The starting design was an antibody Fv, modelled against the helices and connecting loops of a DUF1476 domain-containing protein from Hyphomicrobiales. Nothing was measured in an assay; all structures and effects on binding were computed predictions.

Target: MASVDDGARTILRNKLLGRWAAEKLGMTGRDAEAYADSLARKALDPAHSDVFSKIRKDFDAAGIQESDAWILHVMTELTLKAGNLMPTATGGSTDAAAVTLARNLMSR

Starting design: VH: QVQLVQSGAEVKKPGASVKVSCKASGYTFTRYGMHWVRQAPGQGLEWMGRISSGDGSAKYAPRLQDRVTMTRDTSTSTVYMELSSLRSEDTAVYYCARLRAMSFEYWGQGTTVTVSS VL: DVVMTQSPLSLPVTLGQPASISCKSSQSLNPSDPITYLNWFQQRPGQSPRRLIYWASNRDSGVPDRFSGSGSGTDFTLKISRVEAEDVGVYYCMQGPDALKTFGQGTRLEIK

In silico complex, binder last:
Amino acid sequence: MASVDDGARTILRNKLLGRWAAEKLGMTGRDAEAYADSLARKALDPAHSDVFSKIRKDFDAAGIQESDAWILHVMTELTLKAGNLMPTATGGSTDAAAVTLARNLMSR
Amino acid sequence: QVQLVQSGAEVKKPGASVKVSCKASGYTFTRYGMHWVRQAPGQGLEWMGRISSGDGSAKYAPRLQDRVTMTRDTSTSTVYMELSSLRSEDTAVYYCARLRAMSFEYWGQGTTVTVSS
Amino acid sequence: DVVMTQSPLSLPVTLGQPASISCKSSQSLNPSDPITYLNWFQQRPGQSPRRLIYWASNRDSGVPDRFSGSGSGTDFTLKISRVEAEDVGVYYCMQGPDALKTFGQGTRLEIK
Repeated sequence: MASVDDGARTILRNKLLGRWAAEKLGMTGRDAEAYADSLARKALDPAHSDVFSKIRKDFDAAGIQESDAWILHVMTELTLKAGNLMPTATGGSTDAAAVTLARNLMSR
Repeated sequence: QVQLVQSGAEVKKPGASVKVSCKASGYTFTRYGMHWVRQAPGQGLEWMGRISSGDGSAKYAPRLQDRVTMTRDTSTSTVYMELSSLRSEDTAVYYCARLRAMSFEYWGQGTTVTVSS
Repeated sequence: DVVMTQSPLSLPVTLGQPASISCKSSQSLNPSDPITYLNWFQQRPGQSPRRLIYWASNRDSGVPDRFSGSGSGTDFTLKISRVEAEDVGVYYCMQGPDALKTFGQGTRLEIK
């Protein structure tokens, strides 16, 4: 059932999740986007695609209080959001830029 | 502005305990952890541990875990580091530090602890 | 534990000349992560440490552009293109990926 759009949805979900995690880690601007991009690209590395474990490790290293259950809840919500954005995202919004990135990464 | 202000210098005898405070301001205290790093005279930096300010959970360097305790008071935005069974080798400047972008961007001014017989 | 090894430990430099400090980790700092949490701090005499570089190569706010960081995996370098008198102090690398933070031993930079 995998397709280019299914892979792109995973990249997009990881990008959105990375933005959330970056904010928790105190990152702003270019640093936050670089962190989000790094998580997005994990979908392209099957051996190291576990973004939950990455976020858990970063939060623990930084001393950020978020439960495993809450991180997983955020991942579920953003999986749904990524699915909703893929068919119709257009224009100059932050979400549209993230969809474009995800599709470009999958087309390579 | 993020500021970390530490308690004043301490002189202790071997076998005693010391409790150093670090008061944070300029950010949401409970969202970030606080780390402690010490530096003996003429020596390098040694990470001691960190505490999550939100729930008070801590992780300590293995060398110190039997003697160090970190706590916090969310009502005053203050973190405490207590080191027990002091020895002369514990003479050092003690720093609190907070991470930003996975690195210590903010440091306290340091607290000198002197352990002398 | 991730061991961080700096060289040299003592670095006398003529004012205006370049300086280079090496930091090596016992484990790769970015085996699956394109962002490398390698940090450089400066400690001037009598002061708290100050962050210079984060993520191996990003200069912190207010850090002069004569400071640059590079490297990946296990090998990292801090360079000062032209040493100034205010650069005297001790420089430390630190690994960030592990919850157990570890620093290099420090490199003491002096003007000779």

Residues are numbered sequentially along the heavy chain (HC), light chain (LC) and target. The HC loops lay against two target stretches, Lys24 to Thr28 and Asp58 to Gln65. The LC covered the target helix bearing Asp31, Tyr35 and Ser38, and reached across to His48, Lys54 and Asp58.

## LC W55I

For LC W55I, the predicted verdict was a heavy loss. The tryptophan, in CDR-L2, had rested against target Met27, Asp31 and Ala34, whereas the variant could not be placed reliably. The smaller, branched isoleucine probably could not replace the broad face of the indole ring.

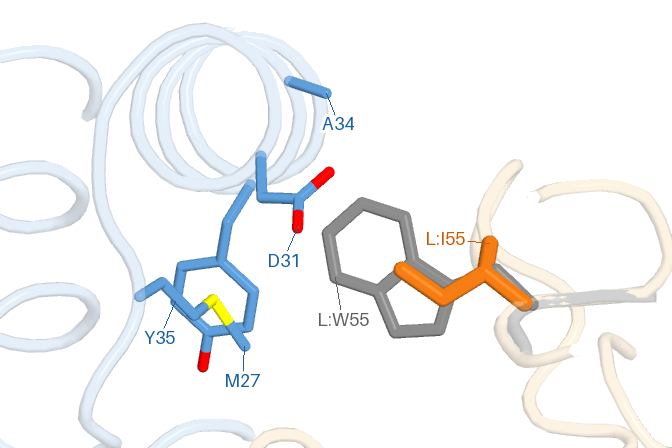
LC W55I, overlaid on the parent pose, with the old side chain gray, the new one orange, and target Met27, Asp31, Ala34 and Tyr35 blue. Throughout, dashed lines are the polar contacts of just the one model drawn; only those that persist from model to model count as bonds in the text.

## HC A101W

Predicted engagement of the target waned sharply with HC A101W. This CDR-H3 alanine had only grazed target Leu25, Met27 and Asp31, and tryptophan left no well-defined complex. Those light contacts apparently did not signal room for a large ring.

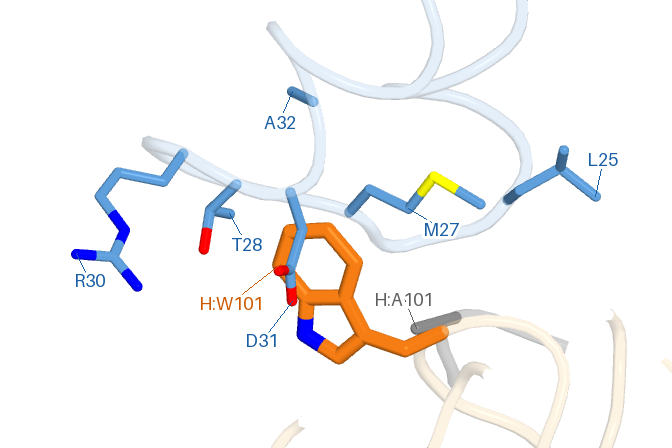
HC A101W, overlaid on the parent pose, with target Leu25, Met27, Thr28 and Asp31.

## HC G54E/LC D33R

The HC G54E/LC D33R complex was predicted to be far less tight than that of the parent sequence, and its geometry was uncertain. HC Gly54 had made no consistent contact, but LC Asp33 had formed a salt bridge with target Lys54. Reversing that charge plausibly turned attraction into repulsion, although neither mutation was tested alone.

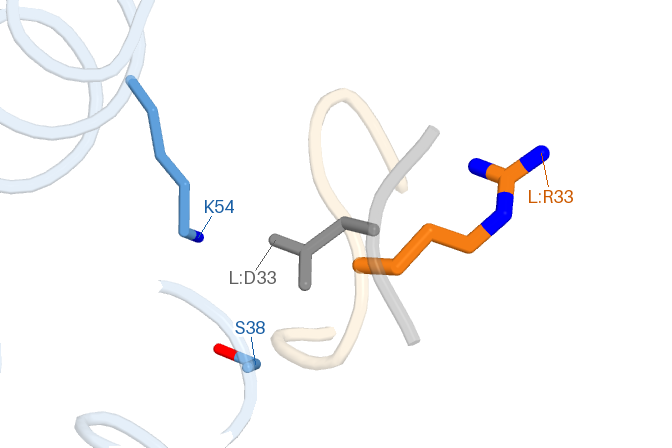
LC D33R with target Ser38 and Lys54.

## HC H35A

Following HC H35A, modelled binding was much weaker. The CDR-H1 histidine had lightly touched target Ala61 and Ala62, and without it no dependable arrangement emerged. Such slight contacts hardly explained the loss; the ring may also have supported the neighbouring binder loops.

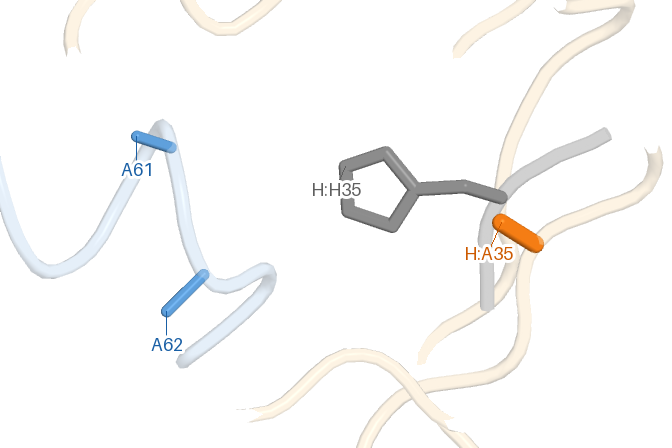
HC H35A with target Ala61 and Ala62.

## LC S32Y/P34N

The LC S32Y/P34N variant was expected to bind about as well as the parent sequence, which was retained. In CDR-L1, tyrosine lay against target His48 as serine had. Proline's packing on target Ser38 gave way to a glancing contact between asparagine and target Arg41, and HC Met102 lost its packing on target Leu25. This edge of the interface seemed tolerant of change.

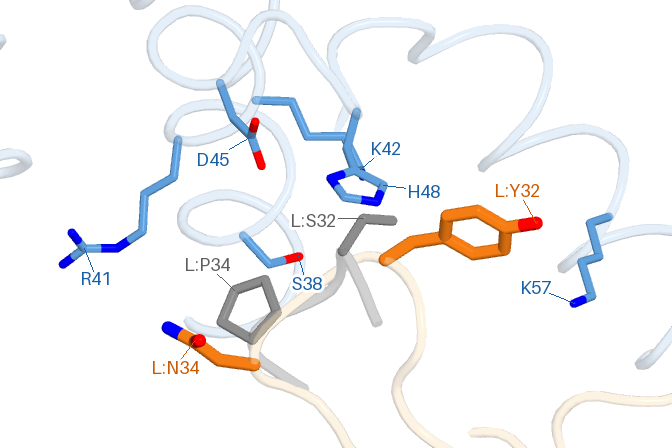
LC S32Y/P34N with target Ser38, Arg41 and His48.

## HC A101Y

HC A101Y was predicted to be a major setback. Where alanine had fitted beside target Leu25, Met27 and Asp31, tyrosine gave no credible docking. Together with the tryptophan result, this suggested a space too confined for aromatic side chains.

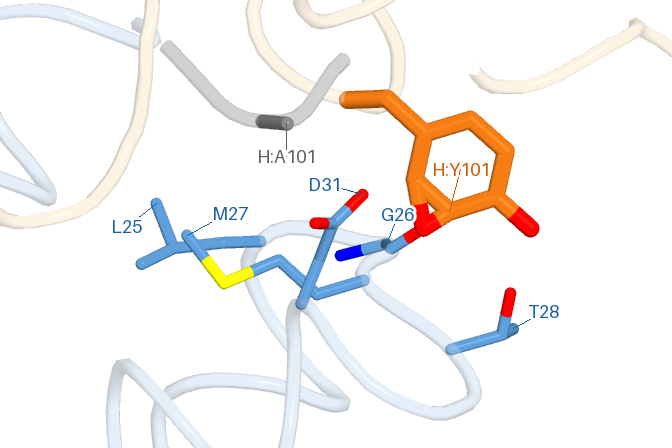
HC A101Y with target Leu25, Gly26, Met27 and Asp31.

## HC H35M

The computed verdict on HC H35M was a large loss. Histidine had bordered target Ala61 and Ala62, but the methionine variant found no settled position. Since neither a small nor a long nonpolar side chain substituted, histidine's shape or hydrogen bonding probably mattered more than bulk alone.

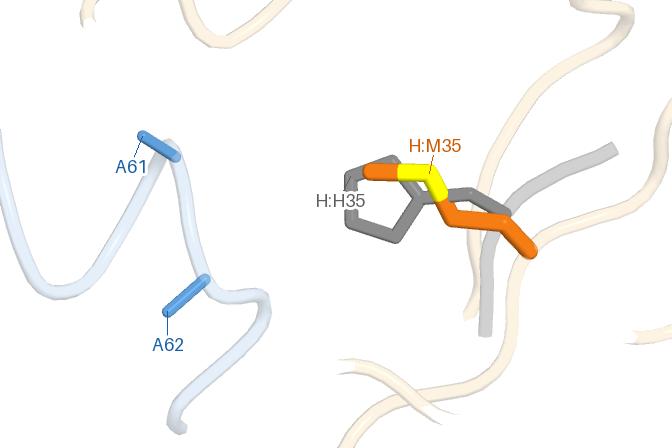
HC H35M with target Ala61 and Ala62.

## LC I35R

With LC I35R, modelled engagement fell steeply. The CDR-L1 isoleucine had nestled against target Tyr35 and Ser38, while no trustworthy contacts could be assigned to arginine. A long, charged side chain was presumably ill suited to a site of compact hydrophobic packing.

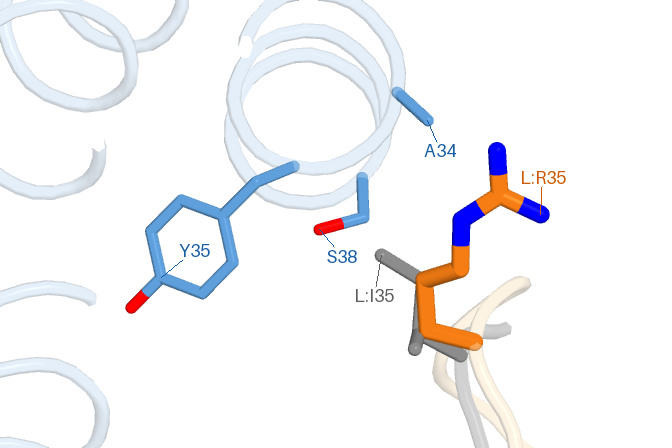
LC I35R, overlaid on the parent pose, with target Ala34, Tyr35 and Ser38.

## HC R31E

The HC R31E complex was predicted to be about as tight as that of the parent sequence, and the mutation was not kept. The CDR-H1 arginine had sat near the like charge of target Lys24; glutamate only brushed target Lys24 and Ile64. Removing the apparent repulsion brought no clear benefit, perhaps because water already screened these charges.

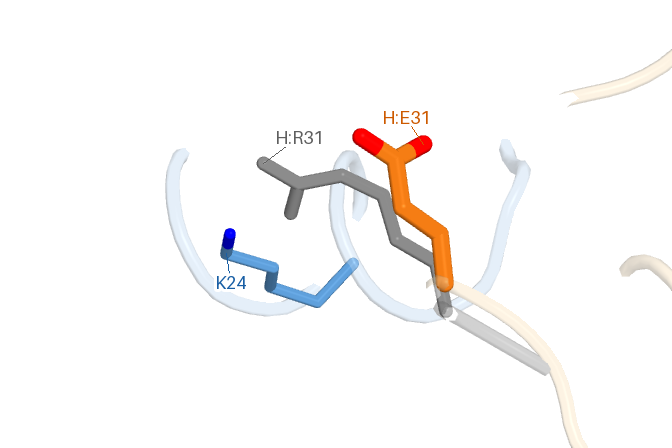
HC R31E with target Lys24.

## HC R50K

After HC R50K, the Fv was predicted to bind far more weakly. The CDR-H2 arginine had hydrogen-bonded to the backbone of target Asp60 and leaned on target Gly63; with lysine, the binding mode was unresolved. Charge was conserved, so arginine's reach and flat guanidinium group were the likelier requirements.

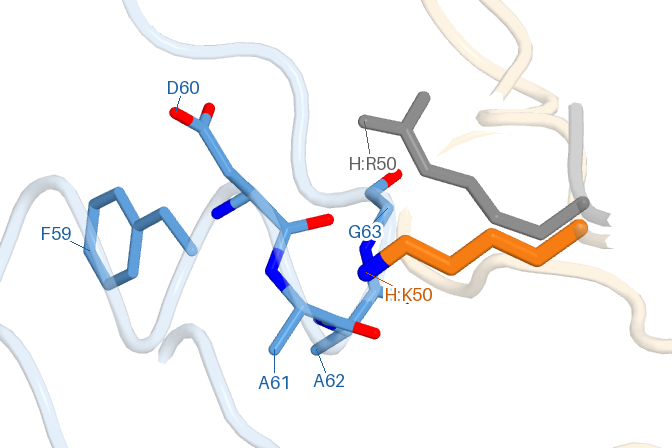
HC R50K, overlaid on the parent pose, with target Phe59 through Gly63.

## HC G33S/LC Y54N

The HC G33S/LC Y54N variant was expected to bind much less tightly than the parent sequence, and could not be docked with certainty. HC Gly33 had skimmed target Ala62 and Gly63, while the framework residue LC Tyr54 had both packed against and hydrogen-bonded to target Asp31. Asparagine may have been too short to do the same, but the serine could also have contributed.

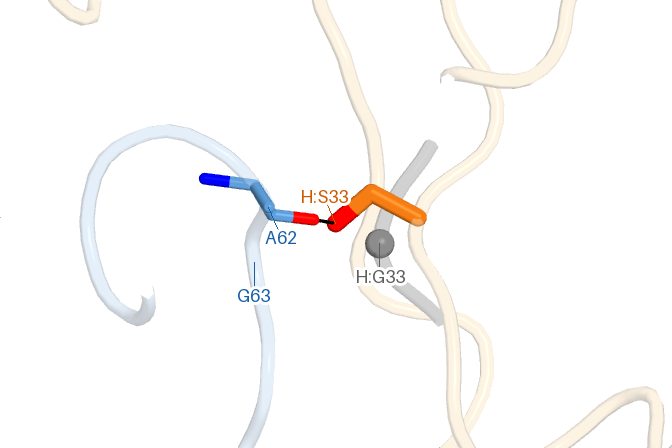
HC G33S with target Ala62 and Gly63.

## HC Y32F/R100K

HC Y32F/R100K was a predicted improvement and became the parent sequence. In CDR-H1, phenylalanine preserved tyrosine's packing against target Gly26. In CDR-H3, arginine's hydrogen bonds to target Thr28 and the Gly26 backbone disappeared, leaving lysine in faint contact with target Leu25 and Gly26. The contacts did not explain the gain, and neither mutation could be credited separately.

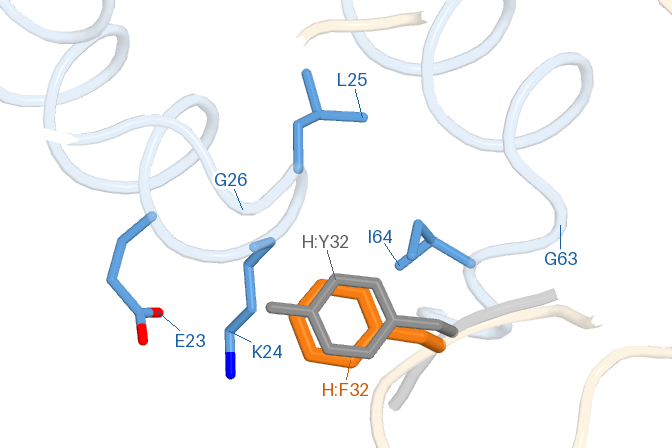
HC Y32F with target Glu23 through Gly26, Gly63 and Ile64.

## LC P97E

For LC P97E, the predicted verdict was a gain, and the mutation was carried forward. The CDR-L3 proline had made marginal contact with target Lys57 and Ala61. Glutamate only just reached Lys57, while HC Met102 gained packing against target Ala62. Attraction to the lysine may have helped, as may the loop freedom gained by removing proline.

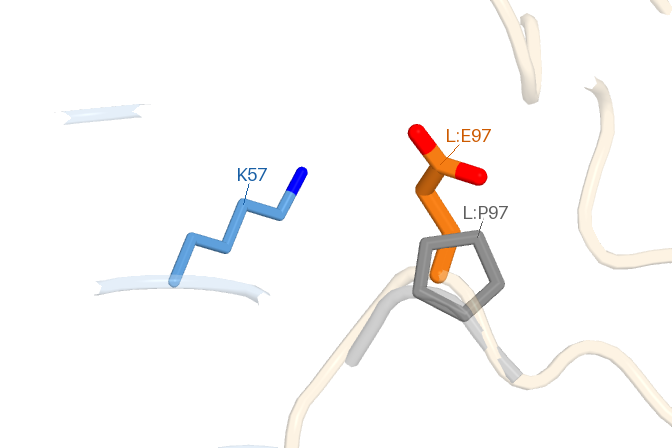
LC P97E with target Lys57.

## HC G33A

Predicted engagement intensified with HC G33A, which joined the parent sequence. By this stage, the CDR-H1 glycine had formed a backbone-to-backbone hydrogen bond with target Gly63. Alanine packed against that residue instead, and HC Met102 added contact with target Ala61. Meanwhile, HC His35 and Arg50 lost the hydrogen bonds they had been making to the target backbone at Ala62 and Asp60, respectively. Closer nonpolar packing apparently outweighed the lost bonds.

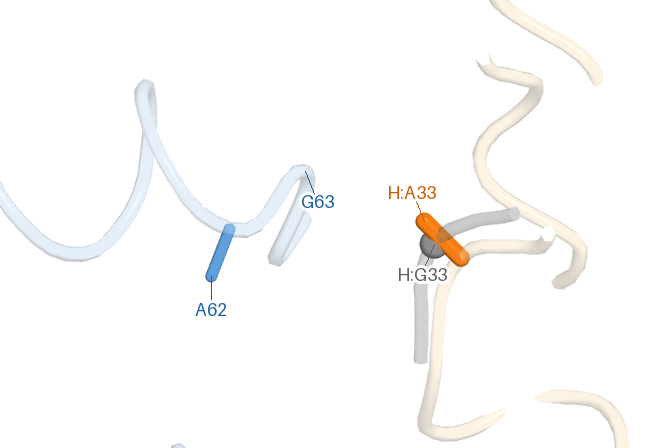
HC G33A with target Ala62 and Gly63.

## LC P34I

The LC P34I complex was computed to be about as tight as that of the parent sequence, so proline stayed. Isoleucine kept proline's packing against target Ser38 and extended it to Arg41. The added contact brought no evident advantage, again suggesting a permissive position.

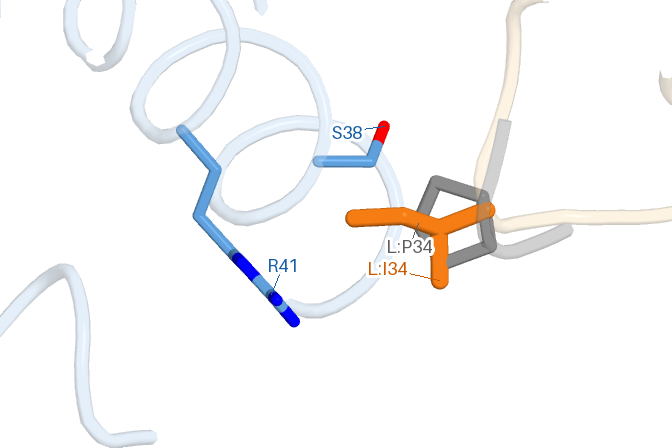
LC P34I with target Ser38 and Arg41.

## The final design

The best design carried HC Y32F/G33A/R100K and LC P97E. It was predicted to bind far better than the starting design, with a confidently modelled interface in which LC Glu97 formed a salt bridge with target Lys57.

Final design: VH: QVQLVQSGAEVKKPGASVKVSCKASGYTFTRFAMHWVRQAPGQGLEWMGRISSGDGSAKYAPRLQDRVTMTRDTSTSTVYMELSSLRSEDTAVYYCARLKAMSFEYWGQGTTVTVSS VL: DVVMTQSPLSLPVTLGQPASISCKSSQSLNPSDPITYLNWFQQRPGQSPRRLIYWASNRDSGVPDRFSGSGSGTDFTLKISRVEAEDVGVYYCMQGEDALKTFGQGTRLEIK

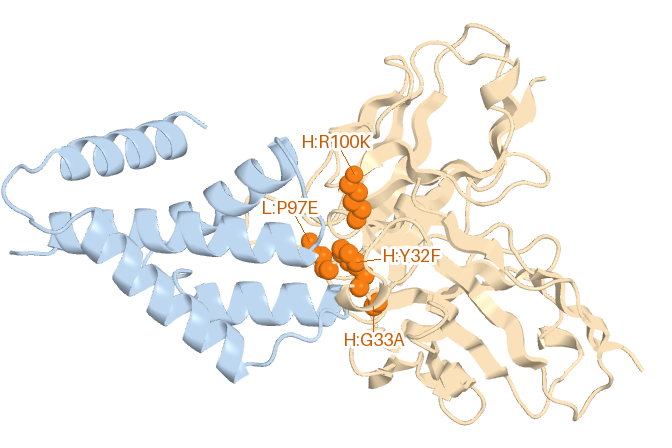
The whole final complex, with the target pale blue, the binder pale orange and the side chains that differ from the start as orange spheres.

On the LC, the predictions favored a broad aromatic at position 55 against target Met27, Asp31 and Ala34, and a hydrophobic residue at 35 against target Tyr35 and Ser38. They also favored an acid at LC 97, facing target Lys57. Paired mutations gave more tentative support to LC Asp33, which finally bridged to target Lys42 and Lys54, and to LC Tyr54 at target Asp31.

On the HC, they favored alanine at 33, histidine at 35 and arginine at 50 around target Asp60 to Gly63, with a small residue at HC 101. HC Phe32 and Lys100 were favored as a pair. HC Met102, never mutated, supplied nonpolar packing between target Leu25 and the helix bearing Asp58, Ala61 and Ala62.

The changes to avoid, by these predictions, were aromatic bulk at HC 101, a positive charge at LC 35 and probably LC 33, and loss of LC Trp55, HC His35 or HC Arg50, the last even to lysine. The substitutions tried at HC 31, LC 32 and LC 34 made little predicted difference.